# Fitting a minibinder against a Nostoc HIT domain protein

One threonine on the target sits where a helix and a strand of the starting binder converge. It belongs to a surface loop of a HIT domain-containing protein from an unclassified Nostoc, and the binder is a 91-residue minibinder. All structures and binding effects described here are computed predictions, and none has been measured.

Target sequence: MTEQHEPCLICERVTLWKNGQNPYFIHEFEHSIFVIGDHQFHRGYSLILLKQHIRELHELPPVIQSALFQEVMLAGKAIVNAFNPWKMNYACYGNGEPHIHWHLFPRYESDPDRKANPWHHVSEFKHHLITSQTAHNLAHKVTEHLSLLITR

Starting binder: QEFVVDVDLSDVDFDFNFDADDDLSDEALASLSFGNIPILGDAVDAVMAAHPNAKRGTARFDFEEGIVEVEITEDDGLVSFRIIKLRKKKR

This is the structural model for those sequences.
Amino acid sequence: MTEQHEPCLICERVTLWKNGQNPYFIHEFEHSIFVIGDHQFHRGYSLILLKQHIRELHELPPVIQSALFQEVMLAGKAIVNAFNPWKMNYACYGNGEPHIHWHLFPRYESDPDRKANPWHHVSEFKHHLITSQTAHNLAHKVTEHLSLLITR
Amino acid sequence: QEFVVDVDLSDVDFDFNFDADDDLSDEALASLSFGNIPILGDAVDAVMAAHPNAKRGTARFDFEEGIVEVEITEDDGLVSFRIIKLRKKKR
């Protein structure tokens, strides 16, 4: 039996950023890439992608665990300032793609089933894909707010 | 004003990494590579630019290996789309 590495969609996204072919790019932190999500059922949905292909948070050195979490918090603040949500949801699962990544879901009082987790409506995500121009506009808005946070 | 258009994209690479007999399914949609979504997004941007007075429409993108049909909406400056047909051509 020949074992092979499964393709990693997160690695693909990181590679596209490096090649200037990622219209969803917001910012490169020390340990992660911050991108706008390609579906916007939850407006402002974004991701933090760990640059290295590592599967588990607890396998990171403690100093990197702390630094990564601070990058996620800065990203969350930028999203809050850009979109003014009712609450943020932060999730790190990885059952579909084990490569460490965080989901950042802005939640609004007008959300259907507001008190359920964001995947309650996962079947609707594919109905809310965005264009490259819309992705650029959303990503730019978040970048402007993030820049203010970093320069203070 | 609503539009219905067909767009020939047979010279654009688009990777249909699913079985040829799949209709629009969660498995087929999950198989779209990250690189394929920007291709659809760019195509939708071009269609919207050609129809500046429209707030919605449908577009059929005819690639060499398959067909993607989308419903496009614009709401408060946000252009979004949903895939309403995804079919790989048989050989």
């Amino acid at each position: 039996m020949t074992e092979q590495h499964e393709p990693c969609l997160i690695c693909e996204r990181v590679t596209l950023w490096k090649n200037g072919q990622n219209p969803y790019f917001i910012h490169e932190f020390e340990h992660s890439i911050f991108v706008i999500g390609d579906h916007q059922f939850h407006r402002g949905y974004s991701l933090i992608l760990l640059k290295q292909h590592i599967r588990e948070l607890h396998e990171l050195p403690p100093v990197i665990q702390s630094a990564l979490f601070q990058e996620v918090m800065l990203a969350g603040k930028a999203i809050v300032n850009a979109f003014n949500p009712w609450k943020m949801n932060y999730a790190c699962y990885g059952n579909g793609e084990p490569h460490i990544h965080w989901h950042l879901f802005p939640r609004y009082e007008s959300d259907p089933d507001r008190k359920a987790n964001p995947w309650h409506h996962v079947s609707e995500f594919k109905h809310h894909l965005i264009t490259s121009q819309t992705a650029h506009n959303l990503a730019h808005k978040v970048t402007e707010h993030l820049s203010l946070l970093i320069t203070r | 004003q609503e539009f219905v258009v067909d767009v020939d994209l047979s010279d654009v690479d688009f990777d249909f990494n699913f079985d040829a007999d799949d209709d629009l399914s969660d498995e087929a949609l999950a198989s779209l590579s990250f690189g394929n979504i920007p291709i659809l997004g760019d195509a939708v941007d071009a269609v919207m630019a050609a129809h500046p007075n429209a707030k919605r429409g449908t577009a059929r993108f005819d690639f060499e290996e398959g067909i993607v049909e989308v419903e496009i909406t614009e709401d408060d400056g946000l252009v979004s789309f949903r895939i309403i047909k995804l079919r790989k051509k048989k050989r």

That threonine is Thr131. The binder's strand 4 runs along the target from His127 to Thr134, while helix 2 stretches from Thr131 toward Arg13 and Tyr24. Helix 1 meets the target's Lys126 with a salt bridge from Asp26 and a contact from Leu29. Each trial changes the best design so far, called the parent, and changes always refer to binder positions.

## Strand 4 and the helices beside it

What happens with D42S in helix 2 and F81W in strand 4? Predicted affinity decreases sharply. In the parent, Asp42 hydrogen-bonds to the target's Ser132, and Phe81 pairs its backbone with Leu129 while lying against Leu129, Ile130 and Thr131. The variant has no reliable docking arrangement. Serine may be too short or tryptophan too bulky, but the trial cannot separate them.

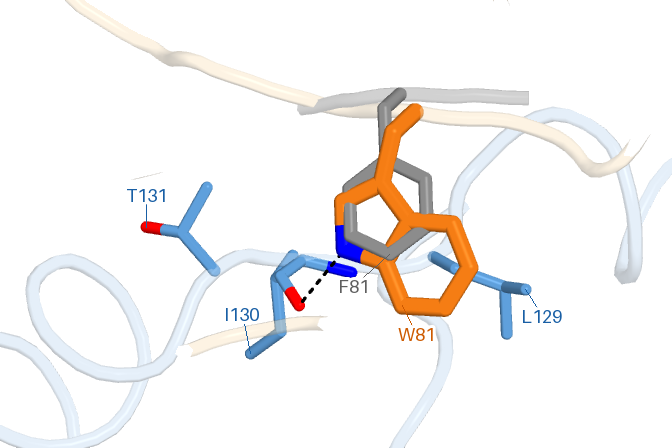
F81W beside the target's Leu129, Ile130 and Thr131, with the old side chain gray, the new one orange and target residues blue. Only one of the repeated predictions is pictured each time, with dashes for its possible hydrogen bonds; the discussion ignores those that don't recur across predictions.

How do F34P, R82K and I83F fare? The design ranks about level with the parent, which stays. Phe34 in helix 2 rests on the target's Arg13 and Tyr24, whereas proline touches Leu9. On strand 4, Lys82 keeps the contact with the target's His127, and Phe83 the one with Leu129. The binder's Asp45 and Val79 gain hydrogen bonds to the backbones of Ser132 and Thr131, respectively, with no net benefit.

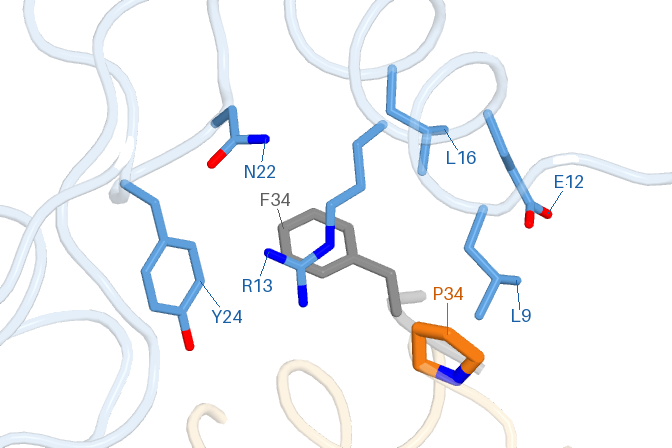
F34P near the target's Leu9, Arg13 and Tyr24.

What about F34Y with F81V? The pair is expected to hurt badly. The modelled complex is too uncertain to show what replaces either phenylalanine's contacts. Tyrosine only adds a hydroxyl, while valine removes the ring lying over the target's Leu129 to Thr131, making it the likelier culprit.

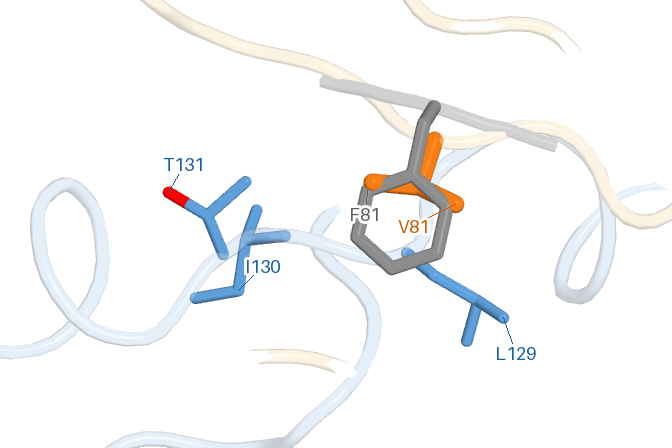
F81V by the target's Leu129, Ile130 and Thr131.

Where do D45H and V79I leave the design? It ranks far lower, without a dependable binding mode. The parent's Asp45, in helix 2, hydrogen-bonds to the target's Thr131 and the backbone of Gln133. Val79, in strand 4, touches Thr131 and bonds through its backbone to Thr134. Isoleucine is a modest enlargement, but histidine replaces a compact carboxylate with a ring that may not satisfy the same partners.

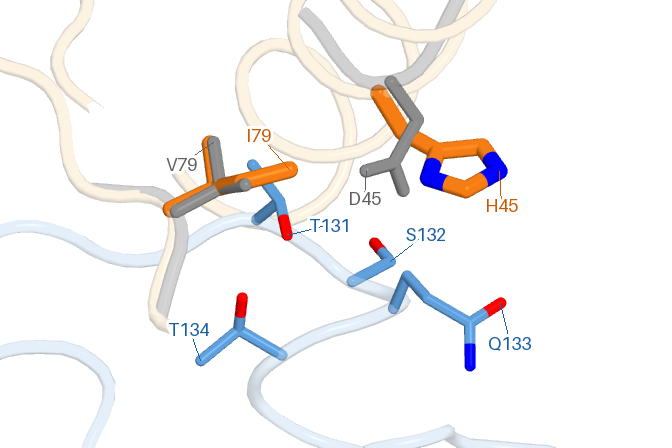
V79I and D45H along the target's Thr131 to Thr134.

What do L29A and F81L do together? Predicted affinity decreases steeply, and no trustworthy complex emerges. Alanine shortens the helix 1 side chain that leans on the target's Lys126. Leucine keeps position 81 hydrophobic but lacks the flat face that covered Leu129 to Thr131. Either loss could matter.

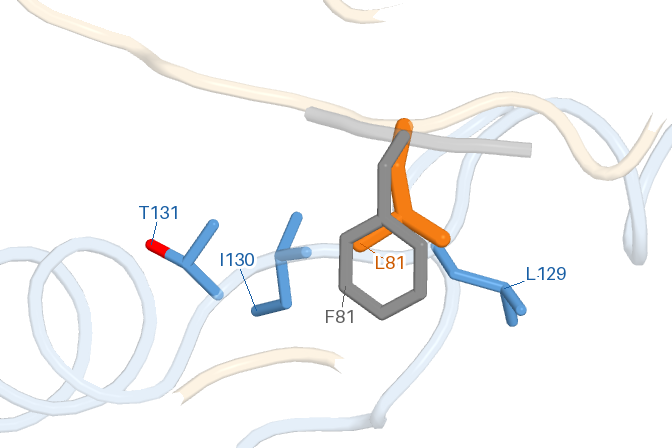
F81L next to the target's Leu129, Ile130 and Thr131.

What comes of F34Y, L78F and R82Q? This design ranks far higher and becomes the parent. Tyr34 keeps the target's Arg13 and Tyr24, adds Leu16 and Asp38, and bonds through its backbone to Glu12. In strand 4, Leu78 met the target's Arg43 and Thr134, and phenylalanine also reaches Gln40, Ile130 and Leu138. Gln82 adds a hydrogen bond to the existing His127 contact, and the binder's Pro38 settles against Tyr24.

Broader coverage by the rings and a better polar match plausibly share the credit. The result also points to F81V as the trouble in the earlier F34Y pairing.

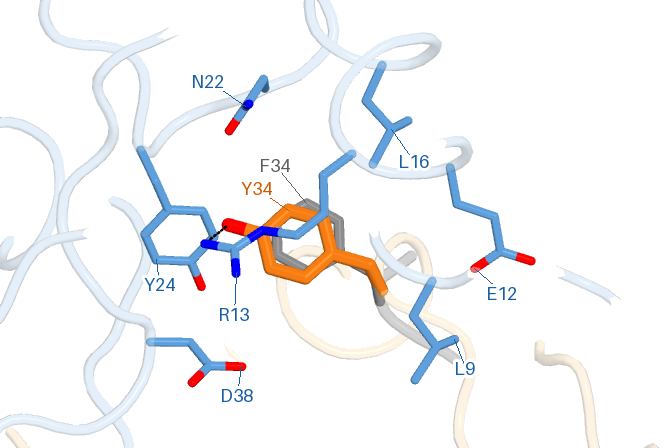
F34Y among the target's Glu12, Arg13, Leu16, Tyr24 and Asp38.

## Along helix 2

How does the new parent respond to Y34W and D45S? The changes are expected to hurt greatly, and the binder's placement becomes uncertain. Tryptophan may not fit where tyrosine lay among the target's Arg13, Leu16, Tyr24 and Asp38. Serine, shorter and uncharged, may fail to bridge Thr131 and Gln133 as Asp45 did.

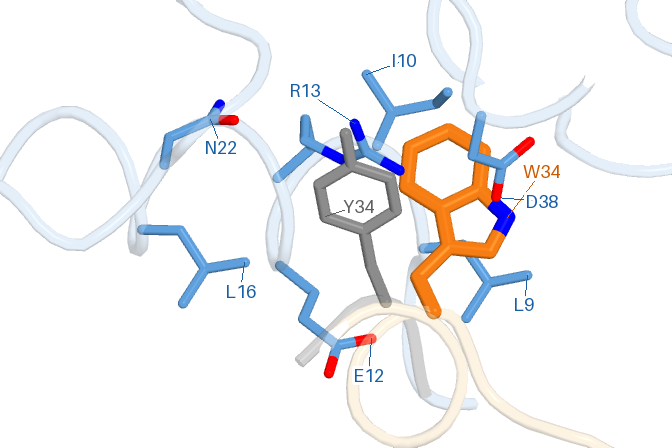
Y34W near the target's Glu12, Arg13, Leu16 and Asp38.

What is the effect of A30K with D42P? The variant ranks much lower and yields no credible complex. Ala30 in helix 1 only grazes the target's Leu9, and lysine brings length and charge to that spot. Proline removes the side chain that bonded to the target's Ser132, and it may distort helix 2 because it lacks a backbone NH.

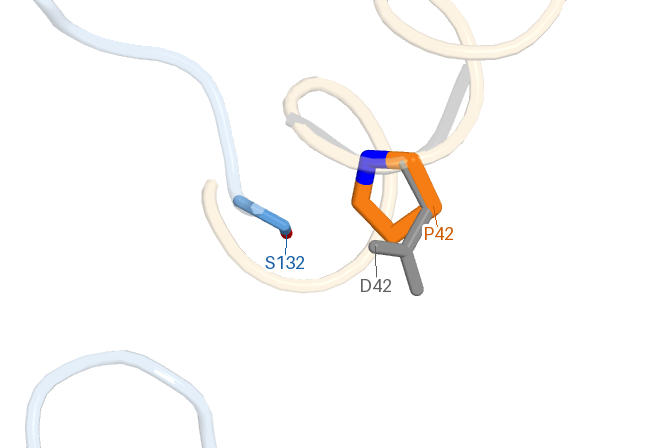
D42P beside the target's Ser132.

## Strand 4 against the loop

What follows from F78W, F81W and I83V, all on strand 4? Predicted affinity decreases heavily. Both phenylalanines grow, one beside the target's Arg43 and Leu138 and the other over Leu129 to Thr131, while the side chain at 83 shrinks beside Leu129. Crowding is a reasonable guess, though the prediction is too unsure to locate it.

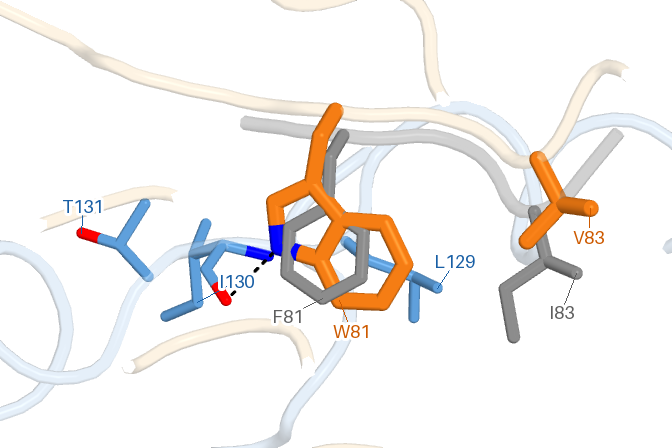
F81W and I83V along the target's Leu129, Ile130 and Thr131.

How do D42L and V79W compare with the parent? They rank far lower. Leu42 bonds to the target's Ser132 through its backbone, having no polar side chain to offer. Trp79 keeps the backbone bond to Thr134 but gives up valine's contact with Thr131. The binder's Asp45 now touches Ser132 but loses its Thr131 hydrogen bond and its Gln133 contact, and Pro38 leaves the target's Pro23. The added bulk seems to disturb the fit around Thr131.

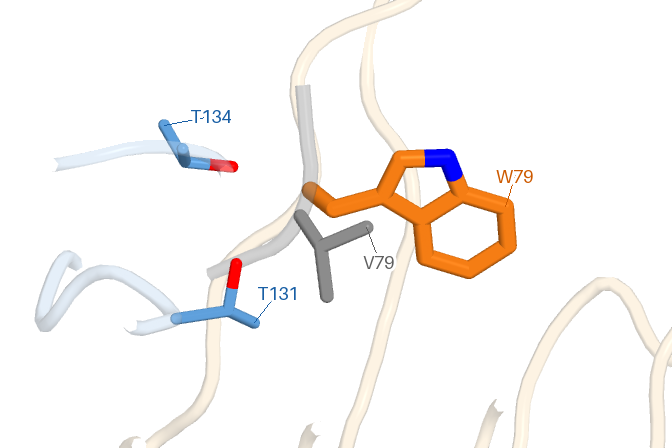
V79W by the target's Thr131 and Thr134.

What happens with V44Y and S80L? They are expected to hurt severely, leaving no well-defined complex. Val44 in helix 2 sits against the target's Thr131, and Ser80 in strand 4 only brushes His128, Leu129 and Ile130. Both replacements are larger, and a tyrosine may be hard to accommodate where helix and strand converge.

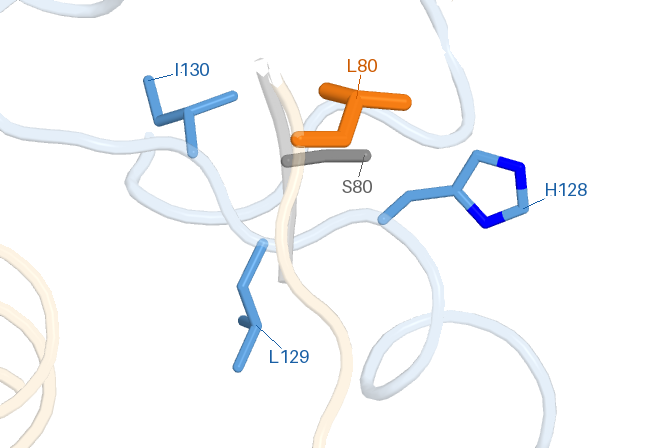
S80L near the target's His128, Leu129 and Ile130.

And F78D with F81Y? Predicted affinity decreases by a wide margin. Asp78 forms a salt bridge with the target's Arg43 and still touches Thr134, but abandons Gln40, Ile130 and Leu138. Tyr81 preserves phenylalanine's contacts, while the binder's Pro38 loses the target's Pro23 and Tyr24. Lost packing could be responsible, or the new hydroxyl could carry a cost that the contacts do not reveal.

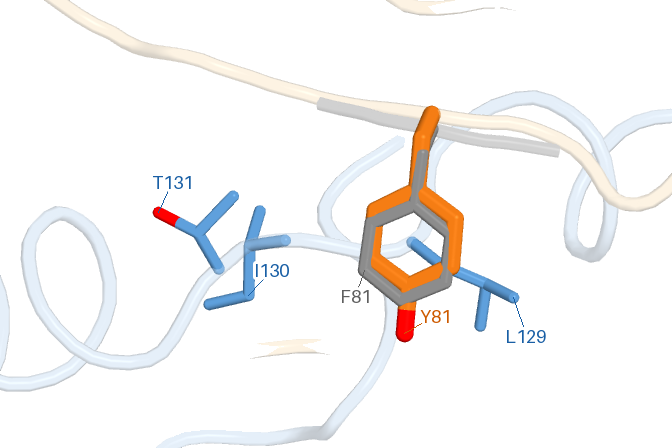
F81Y against the target's Leu129, Ile130 and Thr131.

What do I37V, G41Y and F81K bring? The design ranks far below the parent and has no convincing docked position. In helix 2, Ile37 touches the target's Asp38, and Gly41 just skims Thr131 and Ser132. Valine shortens the first, and tyrosine puts a large ring where there was no side chain. Lysine also brings a charge to the largely nonpolar spot held by Phe81. Any of these could contribute.

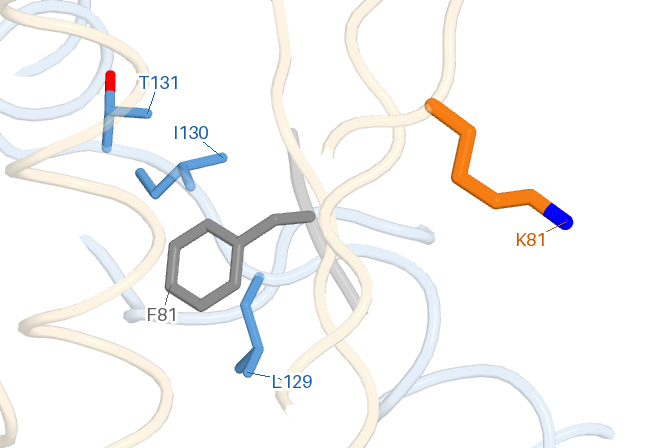
F81K beside the target's Leu129, Ile130 and Thr131, with the variant laid onto the earlier design's pose.

## Helix 2 and the start of strand 4

How do L32F, Y34F and P38K fare? Predicted affinity is essentially unchanged, so the parent stays. Loop position 32 makes only glancing contact with the target's Leu9 either way. Phe34 retains tyrosine's contacts except the target's Asp38. Lys38 keeps Pro23 but loses proline's contact with Tyr24 and its backbone bond to Ser132. The hydroxyl at 34 appears dispensable, at least in this combination.

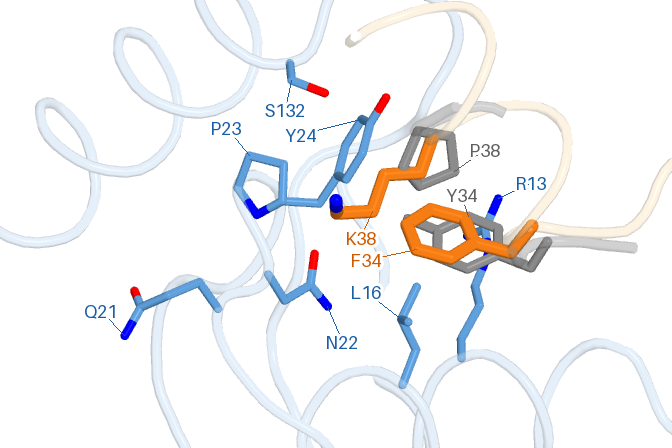
Y34F and P38K near the target's Arg13, Leu16, Pro23, Tyr24 and Ser132.

What about V44A with V79I? The pair is expected to help, and it is carried forward. Ala44 draws back to a faint contact with the target's Thr131. Ile79 keeps valine's contacts and adds a backbone-to-backbone hydrogen bond with Thr131. Shrinking one side chain while enlarging its neighbour may seat the strand better. Isoleucine's acceptance here also casts suspicion on D45H in their earlier pairing.

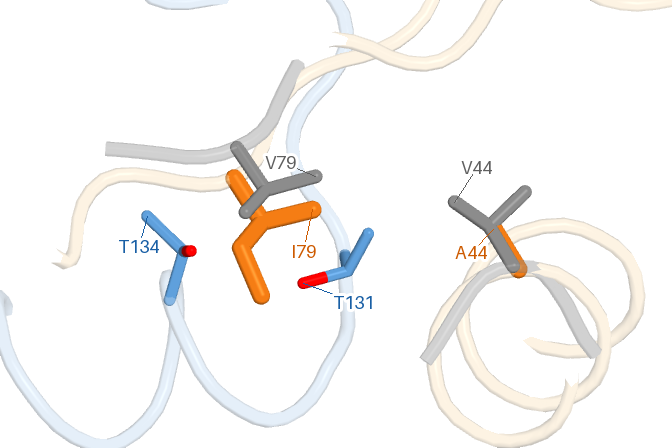
V79I and V44A around the target's Thr131 and Thr134.

What do G35Y and P38I do in helix 2? Predicted affinity increases, making this the new parent. Gly35 hardly reaches the target's Glu12, whereas Tyr35 bonds to it through the backbone, and Tyr34 regains its own backbone bond to Glu12. Ile38 lies against the target's Pro23 and Tyr24, as proline did. Replacing glycine and proline may steady the helix, though neither change is tested alone.

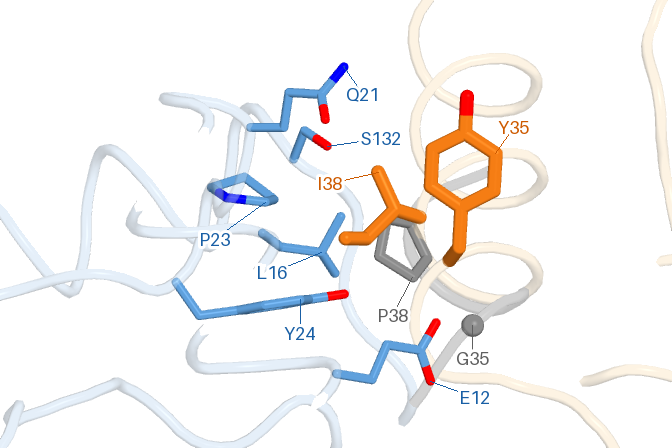
P38I and G35Y near the target's Glu12, Pro23 and Tyr24.

Where do F78D and S80M lead? The design ranks about the same, and the parent is kept. Asp78 again trades the ring's broad coverage for a salt bridge with the target's Arg43, retaining Thr134. Ser80 only skirted Leu129 and Ile130, while methionine rests on His128 and Ile130, perhaps compensating. Aspartate at 78 can therefore be tolerated, which makes F81Y more suspect in the earlier pairing, although the parents differ.

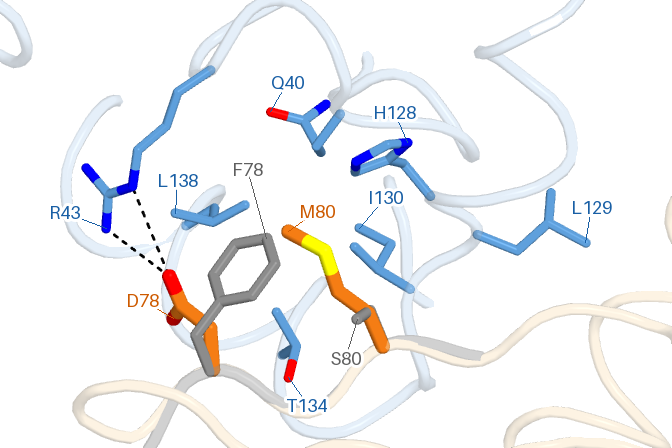
F78D and S80M near the target's Arg43, His128, Ile130 and Thr134.

## The whole interface

The best design comes from the G35Y and P38I trial and also carries F34Y, V44A, L78F, V79I and R82Q. It ranks far higher than the start, with a confidently predicted interface.

Final binder: QEFVVDVDLSDVDFDFNFDADDDLSDEALASLSYYNIIILGDAADAVMAAHPNAKRGTARFDFEEGIVEVEITEDDGFISFQIIKLRKKKR

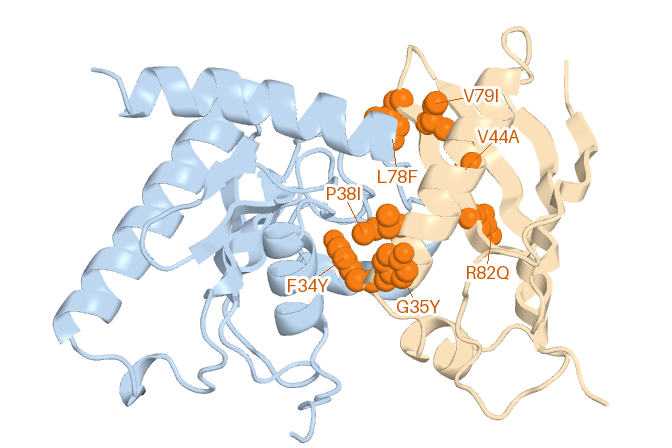
The final complex, with the target pale blue, the binder pale orange and side chains that differ from the start as orange spheres.

The predictions favor a strand that pairs with the target's backbone at Leu129 and Thr131, with phenylalanine at binder position 81 and isoleucine at 79 beside a small residue at 44. Every design replacing Phe81 ranks far lower, though always with other changes present. Phenylalanine at 78 covers the patch from Arg43 to Leu138, and aspartate there holds level when paired with Met80. Gln82 offers the target's His127 a polar partner, and a hydrophobic residue at 83 covers Leu129.

In helix 2, they favor keeping Asp42 and Asp45 to hydrogen-bond with the target's Thr131 to Gln133. Tyrosine or phenylalanine at 34 suits the Arg13 patch, with Tyr35 by Glu12 and Ile38 against Pro23 and Tyr24. Helix 1 retains Asp26 and Leu29 against the target's Lys126. The predictions argue against tryptophan at 34, 78, 79 or 81, and against large rings at 41 or 44, where space around Thr131 appears limited.